# Side-chain replacements in a minibinder for an Rrf2 family regulator

The target was an Rrf2 family transcriptional regulator from the Nitrospinae/Tectomicrobia group: MFTLSKRTDYGLMALAHLADQGEGEATNAKAIAAAYCIPAELLAKTMQTLARSGIVESRNGPKGGYVLSRRPESITVAEVIRAIEGPIAMAICQAGETSDCDQYQHCPIVRPMERIQRKVTGLLEGMTLLDMIGTSVGEPR

The starting design was an 88-residue minibinder: SRLAREFSRRFRRLRRRFRESTGRHEEILELIAEASRLIDLAGEVYEELRRAGDGGAYEYIIYIVVLRILRVFLHFHAVRAREREARQ

In silico complex, binder last:
């Protein structure tokens, strides 16, 4: 089923933190892990994965750490999930008795699942890091 | 179905609470808890409708994804609210 791993949750939290930072301000993974109570080793591995994918950039030096490689409005939730989990596979195989397709060329379960997978992918492509930090959960609108 | 109507009612209430939230840490924690309960309920509605052969079942997969991403958003904001309130 649709399971976001804890790596994805932690990665999205870390990226939201970076998106909320001042422009050009680097933050190390250890500091982010402490602020959000994330297991430090797991977050470090997740940030390395995001760096290899080009979503964040590593900065060297005593004030080193990570920064976003692009503006928050250009980084989608879908691409973060793909970087951490791989292809967004939402297919739920409904291998029940009625979907065995022994006498039919089409399966009523497979078509709805493909449609839903496209809808979920489209939804996640429409959600950006800016949407995450700009949601007004703490500000009047 | 009865479960689907329950989900719809609570999901609409969650959306309204989210829009109207004052952003206090305790309120955000309540929203996280309700989002978690709605994810479980959406799974139950999905299974109920799937067993009945109702194609509407698969819309609840969309709801589960949306609620899980919303929960991540809420966790980020809960940390920020806690920090903000600790400085007051």

The binder's third helix lay across a largely hydrophobic site that included target Leu12, Met13, Ala16, Ile116 and Val120, along with charged Asp9, Asp20, Arg115 and Lys119. Its first two helices met the target's C-terminal tail around Thr135 and Val137. All structures and binding effects described here were computed, not measured in a laboratory.

Each design was made from, and compared with, the parent sequence, meaning the best design up to that point. Replacements were always in the binder.

## Tyrosine 46 to lysine

Tyr46, in the second helix, only grazed target Ile92. With lysine there, the predicted affinity was probably lower than that of the parent sequence, so tyrosine stayed.

Lys46 rested against target Met1, while binder Glu59 lost its salt bridge to target Arg115. That loss may have outweighed the new contact.

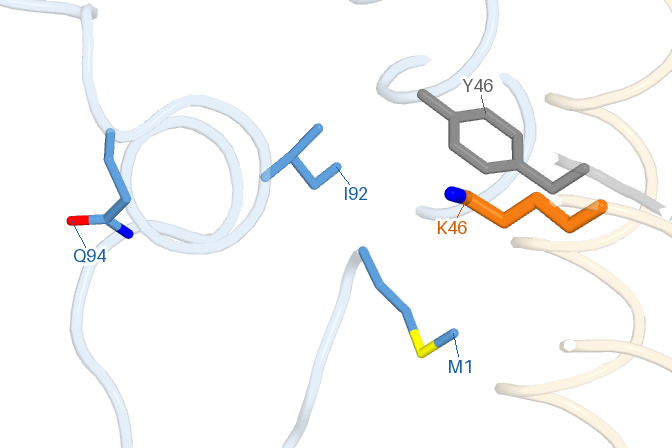
Tyrosine 46 to lysine, with the old side chain in gray, the new one in orange, and target Met1, Ile92 and Gln94 in blue. These views use one predicted model apiece and draw its polar contacts as dashes; the discussion ignores those that don't recur across predictions.

## Glycine 55 to proline and isoleucine 62 to leucine

Early in the third helix, Gly55 had no steady target contact, and Ile62 lay against target Ile116 and Lys119. The model indicated improved binding for the pair, and this design became the parent sequence.

Pro55 met target Pro112, and Leu62 shifted onto target Val120, although binder Val65 left target Leu124 and binder His77 lost its hydrogen bond to the target backbone. Proline may have stiffened the start of the helix, and leucine may have fitted better, but neither was tested alone.

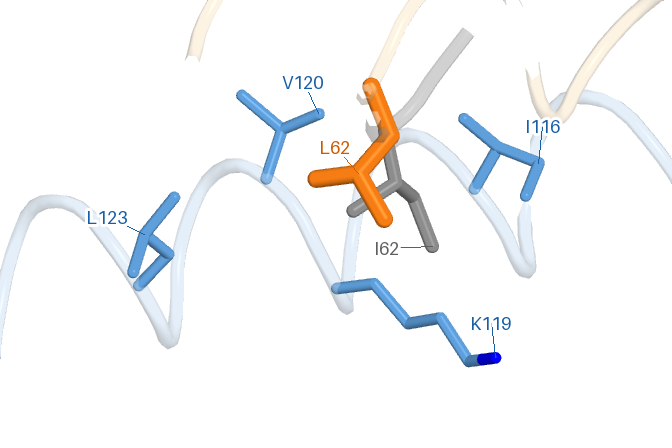
Isoleucine 62 to leucine, beside target Ile116, Lys119, Val120 and Leu123.

## Phenylalanine 76 to tyrosine

Phe76, in the third helix, sat among target Ala16, His17, Asp20, Tyr36 and Ile133. With tyrosine, the modelled complex seemed more loosely bound, and the replacement was dropped.

Tyr76 formed a hydrogen bond to Asp20 but lost contact with His17. A hydroxyl must shed water to enter a pocket, and the new bond may not have repaid that cost.

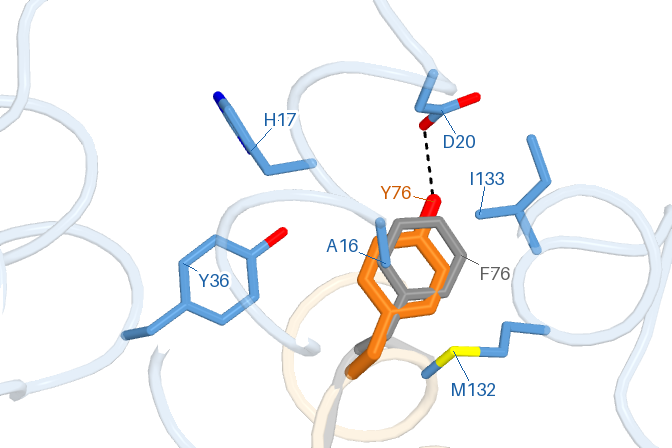
Phenylalanine 76 to tyrosine, among target Ala16, His17, Asp20, Tyr36 and Ile133.

## Valine 72 to isoleucine

One helical turn earlier, Val72 touched target Asp9, Leu12, Met13 and Met132. Carrying isoleucine, the binder was predicted to attach less firmly, so valine remained.

Ile72 reached the same residues. Its extra carbon found no new partner, which suggested that valine already filled the space.

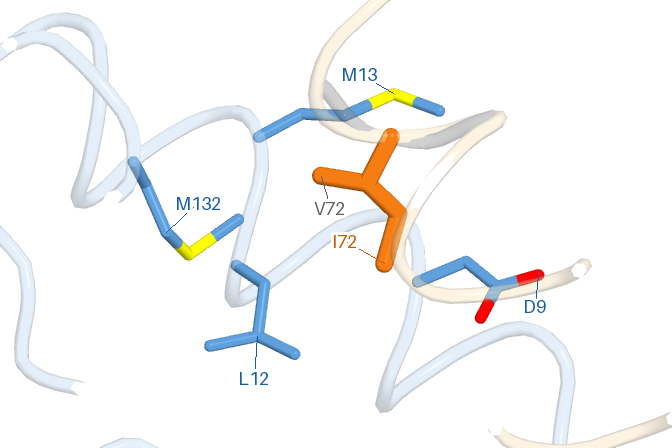
Valine 72 to isoleucine, against target Asp9, Leu12, Met13 and Met132.

## Phenylalanine 18 to leucine and valine 66 to methionine

Phe18, in the first helix, contacted target Val137 and Arg141, and its backbone hydrogen-bonded to that of target Gly138. Val66, in the third helix, only brushed target Leu123. This design was predicted to bind about as well as the parent sequence and was not adopted.

Leu18 had just a glancing contact with Gly138, and Met66 remained marginal. The aromatic ring's contacts appeared dispensable, unless the two replacements offset each other.

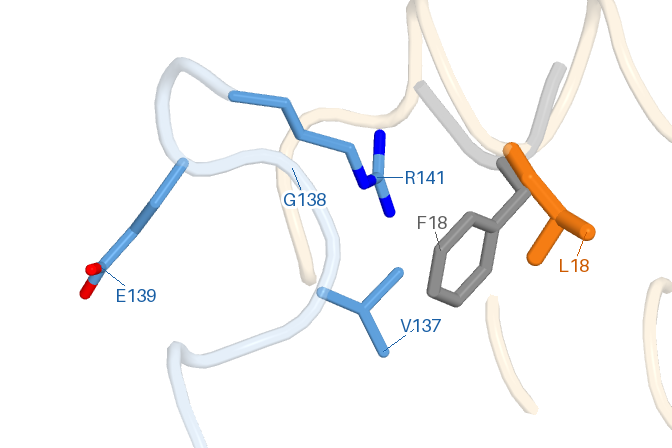
Phenylalanine 18 to leucine, near target Val137, Gly138, Glu139 and Arg141.

## Leucine 70 to glutamate and valine 79 to methionine

In the third helix, Leu70 scarcely reached target Arg141, while Val79 rested on target Ala35 and Tyr36. Set against this pair, the parent sequence was predicted to be by far the better binder, and it was retained.

Glu70 grazed target Met132, and Met79 kept Tyr36 but lost Ala35. Binder Ile69 and Phe73 gained packing, but binder Arg68, Arg71 and Val72 lost their respective links to target Ser5, Asp9 and Met132. A charge in hydrophobic surroundings or a longer side chain at 79 could have shifted the helix, though the two effects could not be separated.

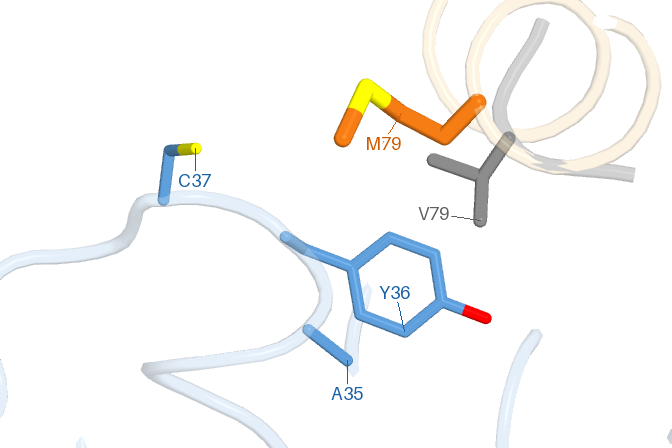
Valine 79 to methionine, beside target Ala35, Tyr36 and Cys37.

## Tyrosine 58 to isoleucine and histidine 77 to tryptophan

Toward opposite ends of the third helix, Tyr58 covered target Ile109, Pro112, Met113 and Ile116, and His77 touched target Val137. The variant's computed affinity was far lower, and both replacements were discarded.

Ile58 no longer reached Ile109, and Trp77 traded Val137 for a hydrogen bond to the backbone of target Met132. Binder Pro55, Val72 and Phe76 also lost contacts. Tryptophan's bulk or isoleucine's branching near the backbone may have disturbed how the helix sat.

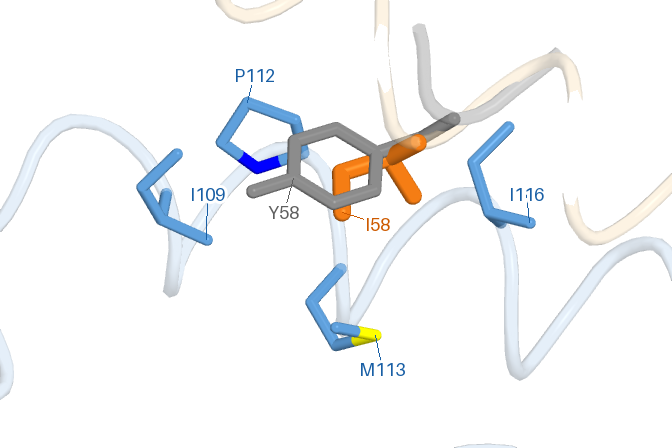
Tyrosine 58 to isoleucine, against target Ile109, Pro112, Met113 and Ile116.

## Phenylalanine 18 to valine

Phe18 still lay along the target's tail at Val137, Gly138 and Arg141. For valine, the model reported improved binding, and the replacement joined the parent sequence.

Val18 made only faint contact with Val137, and binder Phe76 lost its contact with target Tyr36. The contacts did not explain the gain.

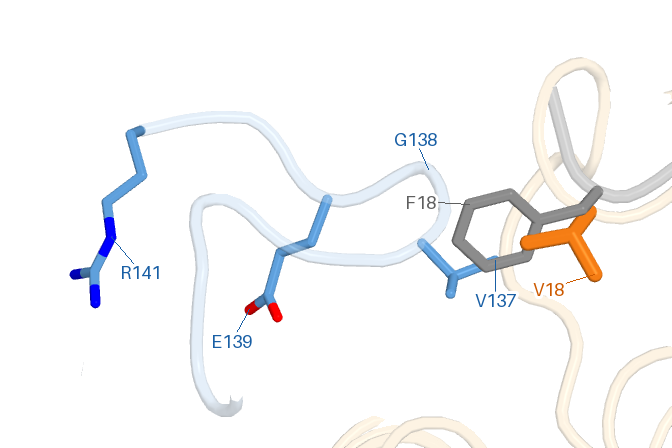
Phenylalanine 18 to valine, near target Val137, Gly138, Glu139 and Arg141.

## Tyrosine 46 to valine

In the updated parent sequence, Tyr46 only skimmed target Met1. With valine, the predicted complex seemed far more loosely bound, so tyrosine was kept.

Val46 was equally peripheral. Binder Phe76, His77 and Arg80 gained contacts, while binder Ile61 and Val79 parted from target Met113 and Ala35. Since lysine had probably hurt too, the tyrosine ring may have supported the binder's own helical bundle.

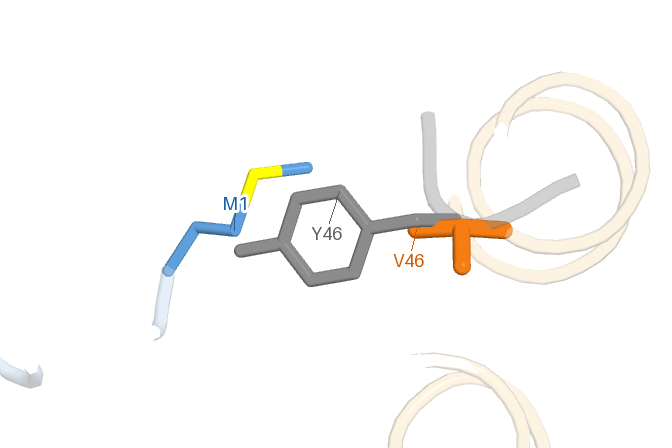
Tyrosine 46 to valine, near target Met1.

## Phenylalanine 73 to leucine and phenylalanine 76 to isoleucine

Phe73, in the third helix, touched target Met132 and Val137, while Phe76 nestled among target Ala16, His17, Asp20 and Ile133. Carrying both replacements, the binder was expected to attach less firmly, and neither was kept.

Leu73 retained only Met132, and Ile76 only Ala16. An underfilled pocket at 76 was a plausible cause, although position 73 may have contributed.

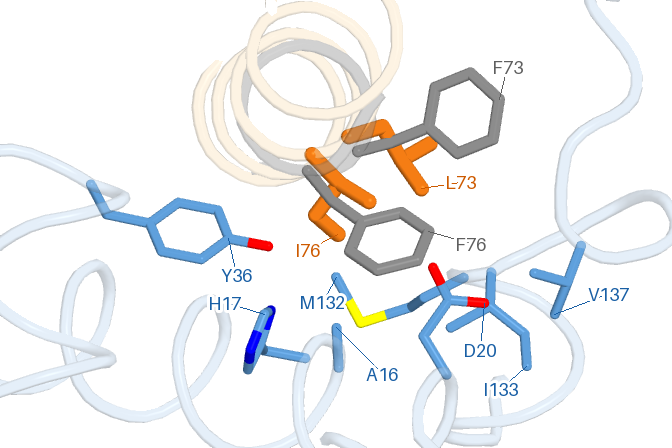
Phenylalanine 73 to leucine and phenylalanine 76 to isoleucine, among target Ala16, His17, Asp20, Met132, Ile133 and Val137.

## Tyrosine 58 to leucine

Tyr58 spanned the target's helical patch of Ile109, Pro112, Met113 and Ile116. With leucine, the design was predicted to bind much like the parent sequence, which stayed unchanged.

Leu58 gave up Ile109 but held the rest, so a nonaromatic hydrophobic side chain apparently sufficed. Ile58 had touched the same residues, which cast suspicion on Trp77 in that earlier pair without clearing isoleucine, whose shape is less suited to helices.

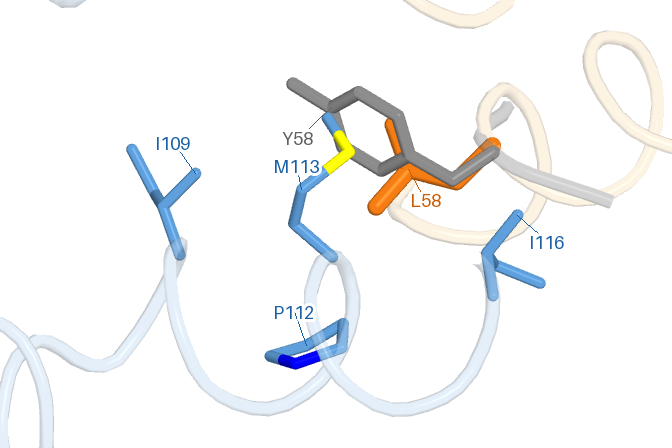
Tyrosine 58 to leucine, against target Ile109, Pro112, Met113 and Ile116.

## Phenylalanine 73 to arginine

Phe73 offered only nonpolar contact to target Met132 and Val137. With arginine in its place, the parent sequence was outperformed in predicted binding, and the replacement was carried forward.

Arg73 lay against target Ile133 and Pro140 and hydrogen-bonded to the Val137 backbone. Binder Ser21 also met Val137, and binder His77 gained a hydrogen bond to the backbone of target Ser136. Arginine combines a long nonpolar stem with a tip that donates hydrogen bonds, which likely suited a loop with exposed carbonyl groups.

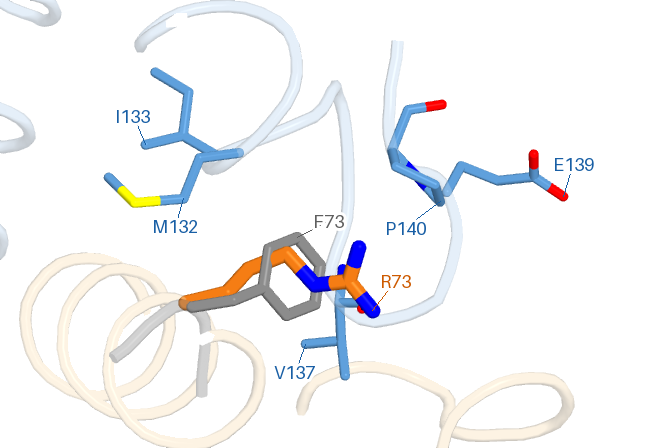
Phenylalanine 73 to arginine, beside target Met132, Ile133, Val137, Glu139 and Pro140.

## Glycine 23 to serine

Gly23, in the loop after the first helix, hardly contacted target Val137. The serine variant's predicted affinity was about the same, and glycine stayed.

Ser23 engaged Val137 no more closely, so its hydroxyl seemingly had little to do at the interface.

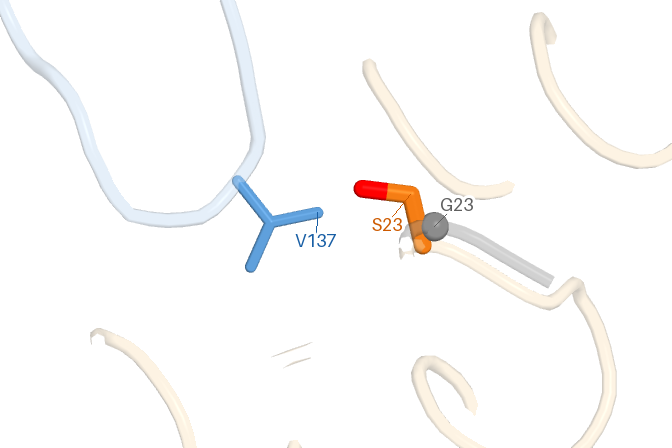
Glycine 23 to serine, near target Val137.

## Leucine 74 to valine and histidine 77 to tyrosine

Leu74, in the third helix, brushed target Val137. His77 rested on target Ser136 and Val137 and hydrogen-bonded to the target backbone at Ile133 and Ser136. The model indicated impaired binding for the pair, which was set aside.

Val74 had no steady target contact, and Tyr77 kept the packing without the hydrogen bonds. Binder Arg73 and Arg80 formed new bonds to the target backbone, apparently without compensating. Both designs with a larger ring at 77 fared worse, suggesting that histidine fitted the tail better, but each carried a second replacement.

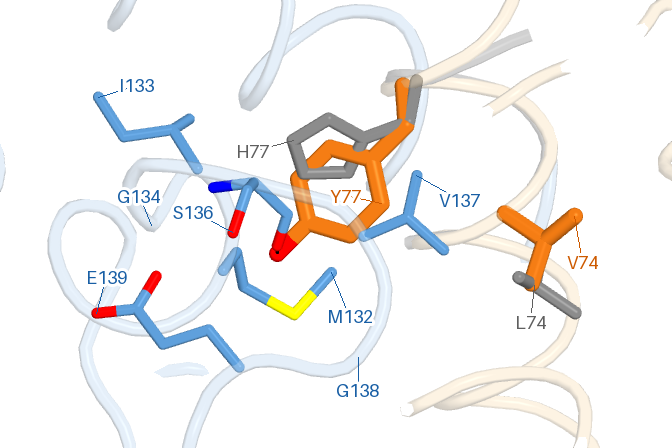
Leucine 74 to valine and histidine 77 to tyrosine, along target Met132, Ile133, Ser136 and Val137.

## Arginine 80 to aspartate

Late in the third helix, Arg80 formed a salt bridge with target Asp20. Carrying aspartate, the binder was predicted to attach about as firmly, and arginine was retained.

Asp80 placed a negative charge close to Asp20. Water may have screened this edge of the interface enough that neither attraction nor repulsion mattered much.

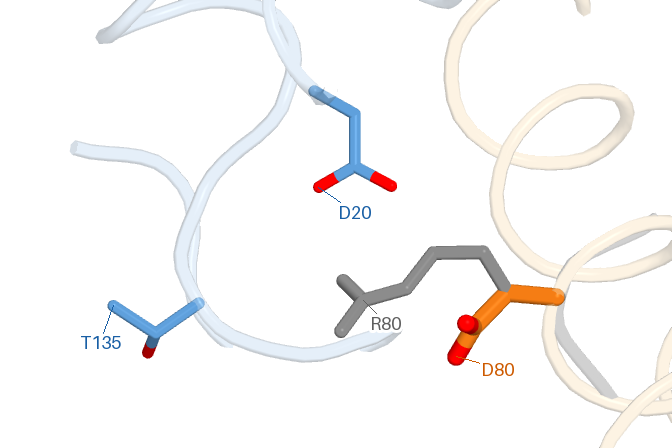
Arginine 80 to aspartate, near target Asp20 and Thr135.

## Valine 18 to tryptophan

By now, Val18 sat against target Val137. With tryptophan, the design was expected to bind about as tightly as the parent sequence, so valine stayed.

Trp18 also contacted Val137, while binder Ser21 and Ile28 lost that contact and binder Arg73 left target Ile133. The large ring may have substituted for its neighbors. Because valine and tryptophan performed alike, size alone could not explain valine's advantage over phenylalanine.

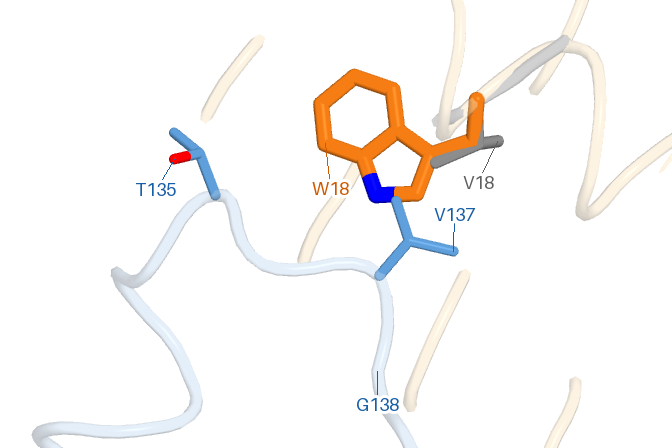
Valine 18 to tryptophan, beside target Thr135, Val137 and Gly138.

## Isoleucine 28 to valine

Ile28, in the second helix, leaned on target Val137. With valine there, the parent sequence was roughly matched in predicted binding and was left as it was.

The shorter Val28 only just reached Val137, suggesting that this contact contributed little.

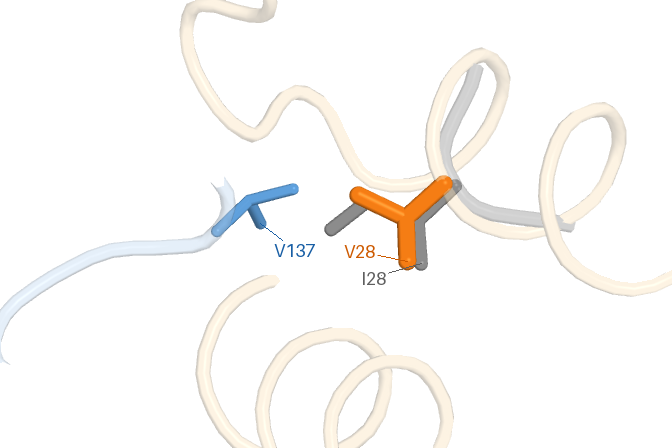
Isoleucine 28 to valine, near target Val137.

## The best design and what the target favored

The best design combined phenylalanine 18 to valine, glycine 55 to proline, isoleucine 62 to leucine and phenylalanine 73 to arginine: SRLAREFSRRFRRLRRRVRESTGRHEEILELIAEASRLIDLAGEVYEELRRAGDPGAYEYILYIVVLRILRVRLHFHAVRAREREARQ

It was predicted to bind far better than the starting design, and its interface was modelled with confidence.

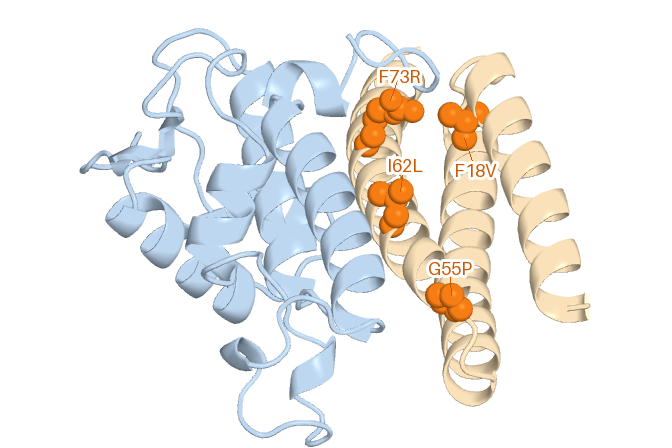
The whole final complex, with the target in pale blue, the binder in pale orange and the side chains that differ from the start as orange spheres.

The predictions favored a third helix with a closely fitted hydrophobic face. Binder position 72 suited a compact valine against target Leu12 and Met13, and position 76 suited phenylalanine beside target Ala16, His17 and Ile133. Position 58 accepted tyrosine or leucine, while Pro55 and Leu62 were favored as a pair. Binder Arg68 and Arg71 formed salt bridges with target Asp9, as did binder Glu59 with target Arg115 and Lys119, though none was varied.

At the target's tail, the predictions favored side chains able to hydrogen-bond to backbone: arginine at binder position 73 and, less certainly, histidine at 77. Valine or tryptophan served at 18, and positions 23, 28 and 80 tolerated the replacements tried.

The predictions argued against enlarging binder Val72, adding a hydroxyl to Phe76, or removing Tyr46 despite its slight target contact. On the weaker evidence of paired replacements, they also disfavored a smaller side chain at 76, larger rings at 77, and glutamate at 70 together with methionine at 79.